# Designing a minibinder against a bacterial four-helix bundle

The target is a bacterial four-helix bundle protein, or possibly one domain of it. The site is a largely helical surface where nonpolar side chains lie among charged and polar ones, and the binder is a 72-residue miniprotein with three helices. All structures and binding outcomes here come from computational prediction rather than measurement.

Target sequence: MDLVEMVYRLTEELPASERWGLTSQMRKAAVSVPSNIAEGYGRKATGEYRHHLSIGRASLLELETQVILSQRLGYFRQGEVDAVLNQVQDISKMLSSLVSKLR

Starting binder: EEYIRDVLYLTQKARDAFDRYKELREKDDDDDDDDEEEEALDLYFSYMREAFKILAKNDPELGQDAAAIISA

Predicted complex (target, then binder):
Amino acid sequence: MDLVEMVYRLTEELPASERWGLTSQMRKAAVSVPSNIAEGYGRKATGEYRHHLSIGRASLLELETQVILSQRLGYFRQGEVDAVLNQVQDISKMLSSLVSKLR
Amino acid sequence: EEYIRDVLYLTQKARDAFDRYKELREKDDDDDDDDEEEEALDLYFSYMREAFKILAKNDPELGQDAAAIISA
Repeated sequence: MDLVEMVYRLTEELPASERWGLTSQMRKAAVSVPSNIAEGYGRKATGEYRHHLSIGRASLLELETQVILSQRLGYFRQGEVDAVLNQVQDISKMLSSLVSKLR
Repeated sequence: EEYIRDVLYLTQKARDAFDRYKELREKDDDDDDDDEEEEALDLYFSYMREAFKILAKNDPELGQDAAAIISA
């Protein structure tokens, strides 16, 4: 849950005009990561597990892209973004390892 | 520059497609929308791949890793 909590805190810095756009999208992407990992784990077929992991990986990259580009637009202070990106990178490495094991 | 807005717009379209995928998936039914569910998910990945292609042209460090993961 650290990623989701970090993203909710980070998106509080977004302007109110983005509340229904970028804020909503980033929070949805952050929630999608653990949700798909958990859902894939509950599936017994390896193909479905790999499928949900790939969705989780895509959601993670969606979030990372939104964070970095929003920072470039001036929405975030750099220090707060670093913590989120470090967590994203750690999760990305974990997901890549899991997917390679499932082949 | 404009590529930032283009990429963010495409990720918004991808999230919209994913929301439709989730909606179809949550319908707790065995109706005839299984093809529509998969098409919505395919659209999500198509938008994400397009967004990351633009990103890779403009920020190779971030976009290169993203494109490789999405294409897998």

Each trial makes one or more swaps in the best design so far and is compared with it. Residues belong to the binder unless labelled as the target's.

## Around target E62, E64 and Q25

Trial 1 makes T11→V + M48→L + A66→Q. T11 hydrogen-bonds to target Q66, M48 lies against target E62, and A66 grazes target L61. The predicted effect is neutral, and the starting design stays. V11 rests on target E62 and Q66, L48 adds target A58, and Q66 hydrogen-bonds to target E64. Gains and losses may cancel, or all may be small.

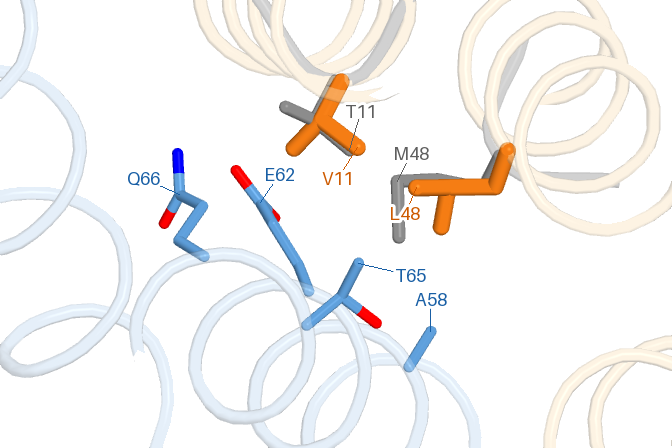
T11→V and M48→L beside target A58, E62, T65 and Q66, with old side chains gray, new ones orange and target residues blue. Each close-up shows one of several predicted models, with close polar atoms joined by dashes; some don't hold up in repeat predictions, and the text doesn't count them.

Trial 2 combines M48→L + A66→Q with D65→R, where the aspartate has no lasting target contact. It comes out ahead in the prediction, and all three swaps carry forward. R65 forms a salt bridge with target E64, while Q66 hydrogen-bonds to target E64, T65 and the L61 backbone. Replacing a negative charge with a positive one near a glutamate plausibly helps, though no swap is isolated.

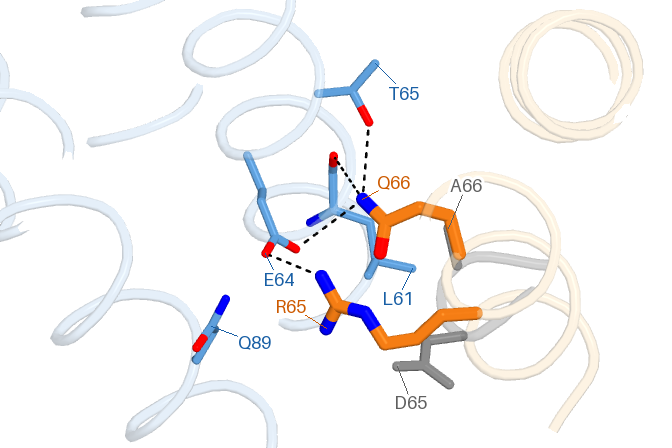
A66→Q and D65→R with target L61, E64, T65 and Q89.

Trial 3 is Q12→S + D28→A. Q12 leans on target Q25, and D28 sits in a loop without a steady partner. The design ranks higher, so both swaps are kept. S12 hydrogen-bonds to target Q25, while A28 stays out of contact. Either the new bond or the removal of charge from an acidic loop could be responsible.

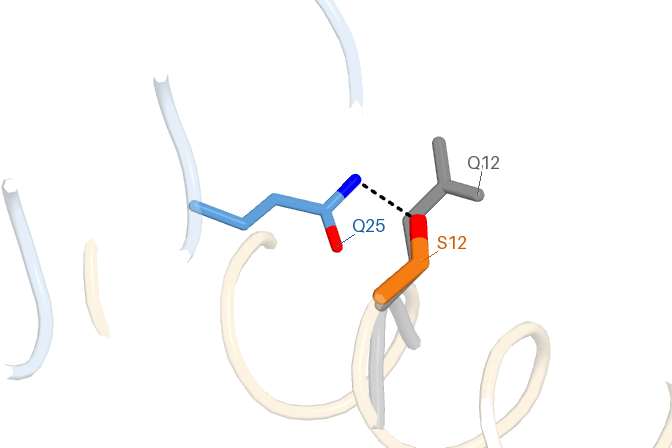
Q12→S next to target Q25.

## The first and second binder helices

Trial 4 tries Y3→Q + F18→Y + L48→Y. Y3 hydrogen-bonds to target R72, F18 lies on target S32 and I55, and L48 meets target A58 and E62. Predicted affinity falls sharply. The binder has no reliable placement, so its new contacts cannot be read. Crowding by the tyrosines is possible, but blame cannot be assigned.

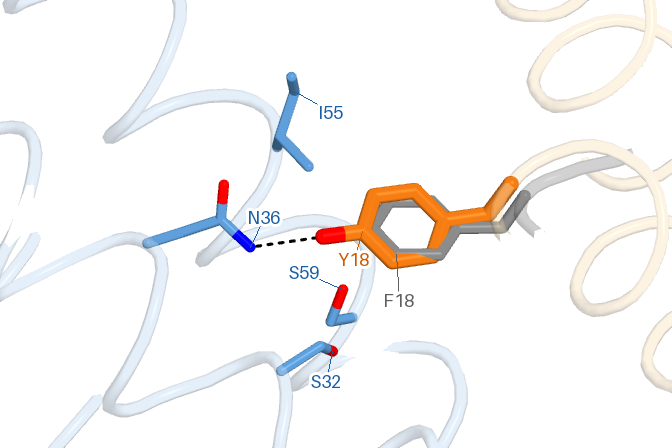
F18→Y among target S32, N36, I55 and S59.

Trial 5 makes a single swap, R15→H. The arginine runs along target Q25, K28 and A29, hydrogen-bonds to target S32 and forms a salt bridge with target E62. The predicted effect is strongly negative. H15 keeps the packing and hydrogen-bonds to target E62 and the Q25 backbone, but the salt bridge and the bond to target S32 disappear. Y44 also loses its bond to target E62. A shorter, mostly neutral histidine apparently cannot supply arginine's reach and charge.

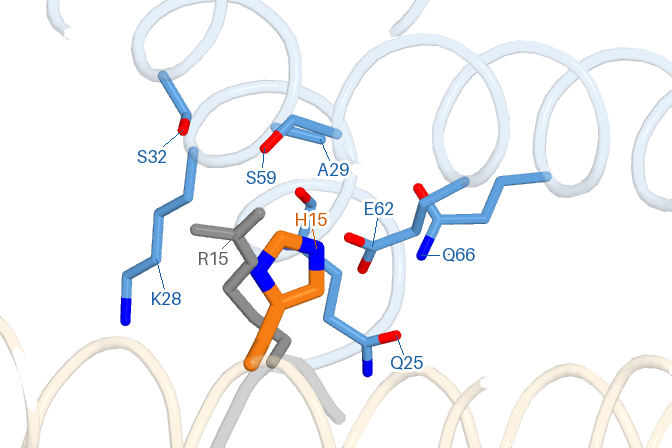
R15→H with target Q25, K28, A29, S32, S59, E62 and Q66.

Trial 6 introduces S12→L + L41→W, replacing a hydrogen bond to target Q25 and a nonpolar contact with target I55. This pair ranks lower. L12 rests on target Q25, and W41 spans target H51 and I55. Elsewhere, F18 leaves target S32 and R25 loses its salt bridge to target E39, so the added bulk may shift the binder.

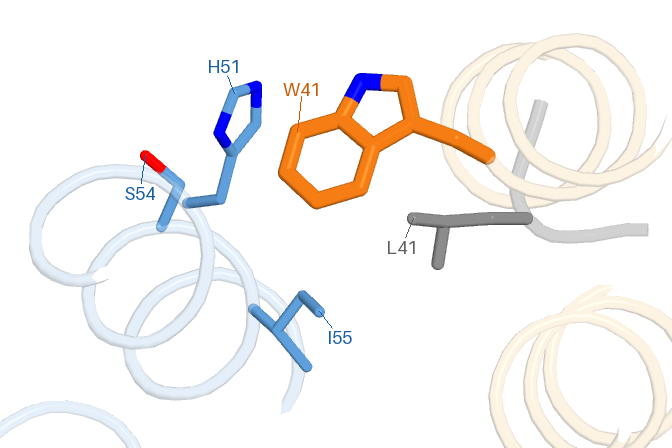
L41→W beside target H51, S54 and I55.

## The second and third binder helices

Trial 7 is L41→N + D59→Y + Q66→H. L41 touches target I55, D59 pairs with target R72, and Q66 hydrogen-bonds to target E64 and T65. Predicted affinity is about unchanged, and the swaps are not kept. N41 only brushes the target, Y59 lies on target I68, and H66 retains a bond to target E64. The old contacts seem replaceable, at least in this combination.

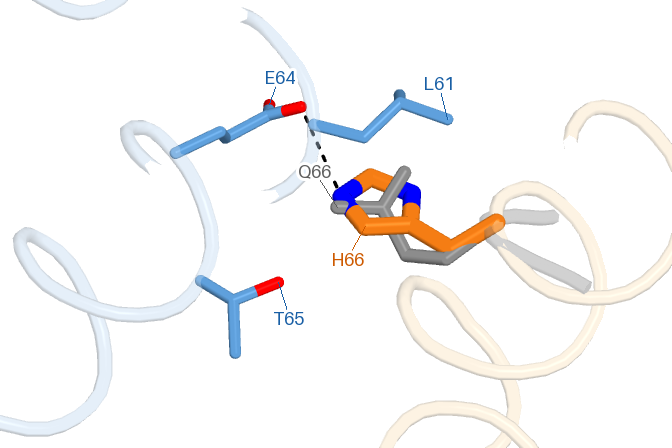
Q66→H with target L61, E64 and T65.

Trial 8 tests A67→L, at a third-helix position with no regular target contact. The swap is expected to enhance affinity and carries forward. L67 does not engage the target either, so contacts do not explain the gain. Leucine might improve the binder's internal packing.

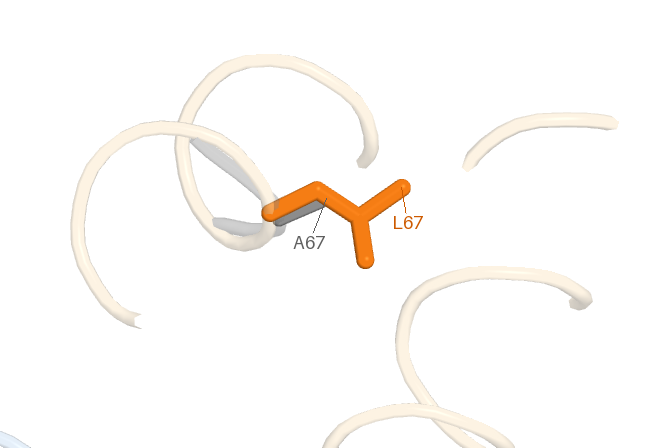
A67→L, with no target residue near enough to draw.

In trial 9, L43→D changes a second-helix residue that also lacks a target partner. The design ranks about level, and L43 stays. D43 makes no lasting contact, which probably explains why such different chemistry is tolerated.

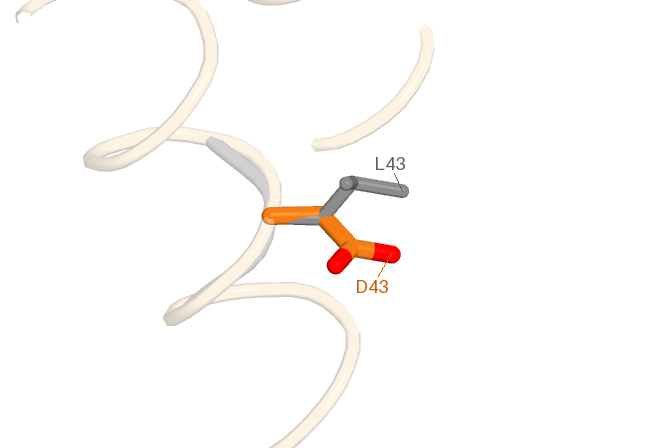
L43→D, with no target residue close enough to show.

Trial 10 pairs L55→D + R65→N. L55 sits against target L69, and R65 bridges to target E64. The design comes out far behind in the prediction. D55 hydrogen-bonds to target T65, N65 loses touch with the target, and I70 leaves target L61. Placing a carboxylate near a leucine and removing a salt bridge could both be costly.

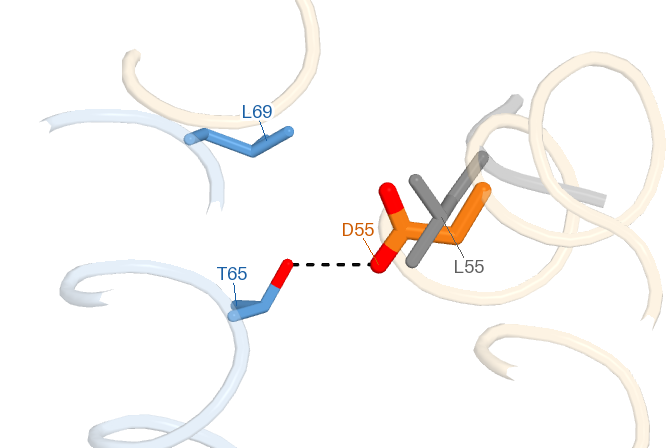
L55→D near target T65 and L69.

## Along the target helix from A58 to L73

Trial 11 makes V7→T, where the valine contacts target L69. The prediction hardly moves, and V7 remains. T7 makes the same contact, probably because threonine closely matches valine's branched shape.

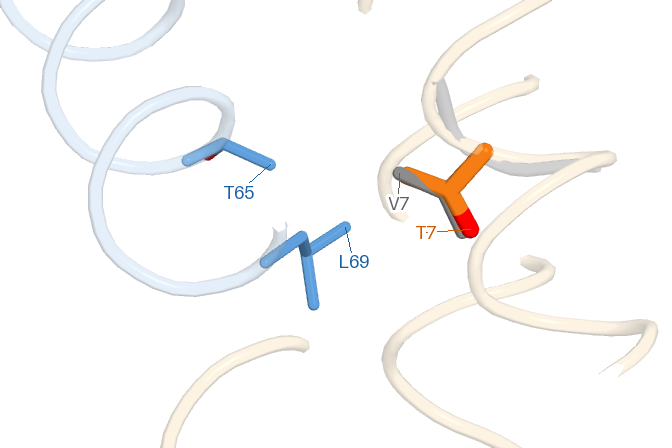
V7→T beside target T65 and L69.

Trial 12 applies R5→Y + L48→G. R5 skims target L73, while L48 fits against target A58 and E62. The pair is expected to reduce affinity greatly. Neither new residue holds a target contact, and Y44 loses its bond to target E62. Glycine is the likelier cause, since it leaves a gap and tends to destabilize helices, but it is not tested alone.

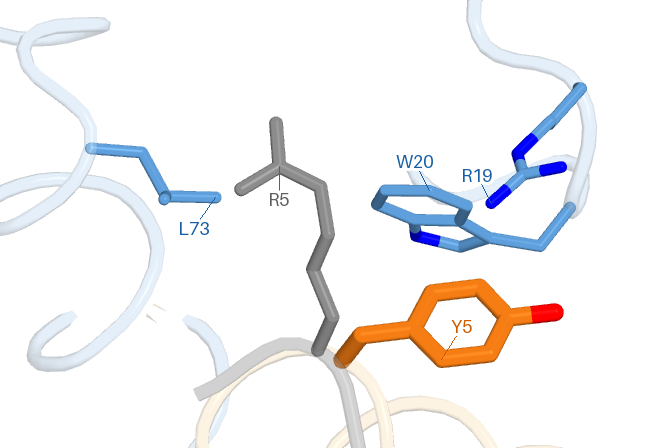
R5→Y with target R19, W20 and L73.

Trial 13 makes T11→V + D35→E. T11 touches and hydrogen-bonds to target Q66, while D35 has no steady partner. The design ranks much the same and is set aside. V11 lies against target E62 and Q66, and E35 stays clear. As in trial 1, packing seems able to stand in for threonine's hydrogen bond.

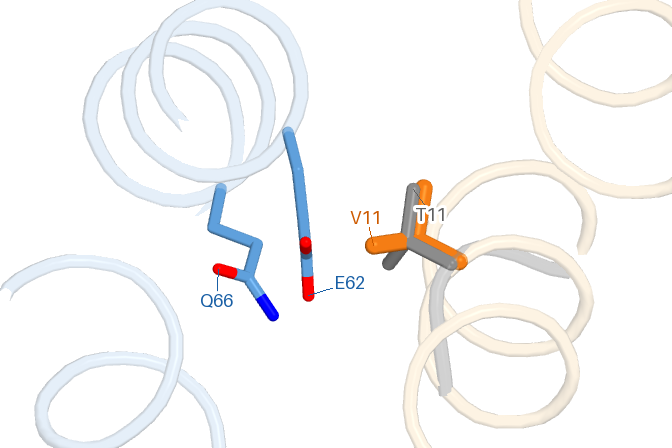
T11→V against target E62 and Q66.

Trial 14 is R15→Y + F18→H + Y44→F. R15 bridges to target E62, and F18 covers target S32 and I55. Y44 rests on target A58 and hydrogen-bonds to target S59 and E62. Predicted affinity falls steeply. Y15 reaches only target K28, H18 keeps target I55, and F44, lacking a hydroxyl, keeps only target A58. Dismantling the polar network around target E62 is a likely reason.

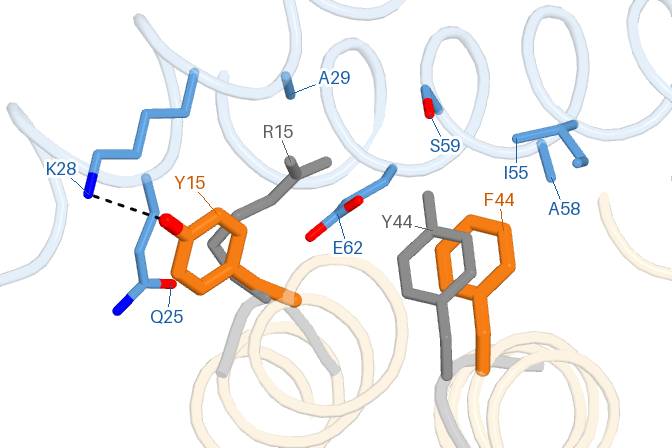
R15→Y and Y44→F with target Q25, K28, A29, I55, A58, S59 and E62.

Trial 15 tries R15→Q + Y44→W + D59→Q, again changing those partners of target E62, along with the aspartate paired with target R72. It ranks far lower. Q15 touches only target Q25 and K28, and Q59 makes glancing contacts, though W44 still hydrogen-bonds to target E62. Losing R15 may be enough to explain this, given trial 5.

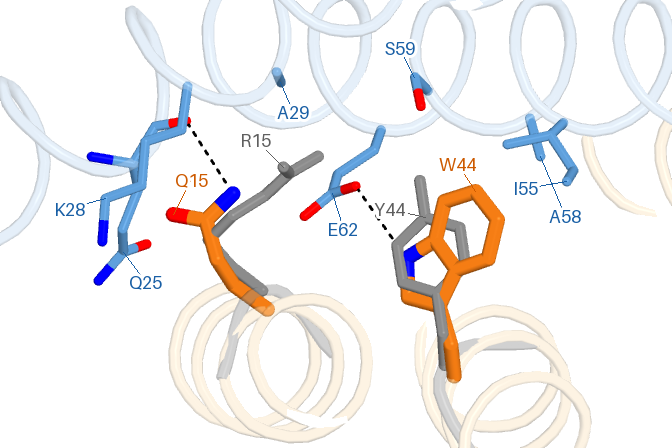
R15→Q and Y44→W with target Q25, K28, A29, I55, A58, S59 and E62.

Trial 16 makes R65→E + Q66→K. Both old residues engage target E64, and Q66 also bonds to target T65. The predicted effect is negative. K66 takes over the salt bridge, but E65 has no partner, and I70 leaves target L61. Moving the positive charge apparently fails to compensate, perhaps because target E64 repels the new glutamate.

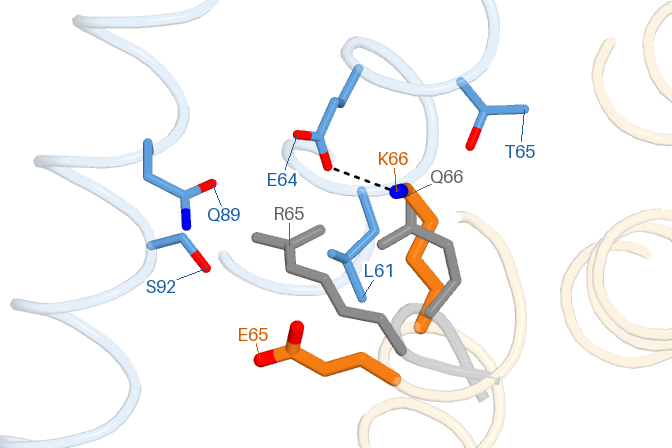
Q66→K and R65→E with target L61, E64, T65, Q89 and S92.

## The complete interface

The best design overall comes from trial 8 and carries Q12→S + D28→A + M48→L + D65→R + A66→Q + A67→L. It ranks far higher than the start, with a confidently predicted interface, although the S12 hydrogen bond is no longer a steady feature.

Final binder: EEYIRDVLYLTSKARDAFDRYKELREKADDDDDDDEEEEALDLYFSYLREAFKILAKNDPELGQRQLAIISA

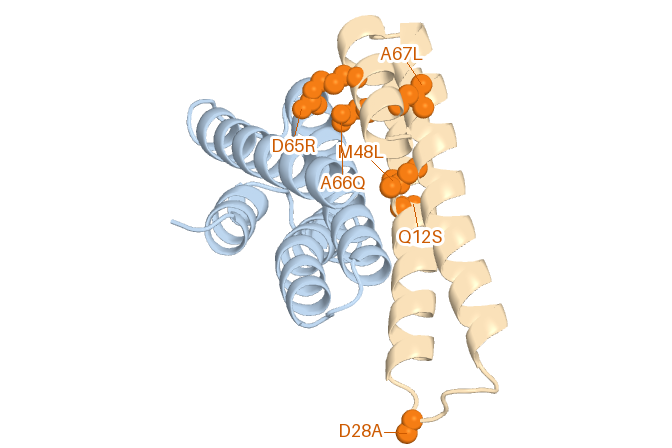
The final complex, with the target pale blue, the binder pale orange and side chains that differ from the start as orange spheres.

The predictions favor arginine at position 15, reaching target E62, with Y44 hydrogen-bonding alongside it. Every design without R15 falls far behind. They also favor R65 and a hydrogen-bond donor at 66 facing target E64, though that evidence comes from combined swaps.

Nonpolar side chains carry much of the remaining modelled interface. F18 and F45 cover target I55, L48 meets target A58, F52, I69 and I70 meet target L61, and I4, L8 and L55 meet target L69. Of these, only positions 18, 48 and 55 are varied, always alongside other swaps. Leucine at 67 is favored without touching the target, while positions 7, 11 and 43 tolerate the alternatives tried.

Above all, the predictions argue against replacing R15. More tentatively, they disfavor glycine or tyrosine at 48, aspartate at 55, an acidic residue at 65, and added bulk at 12 and 41 together.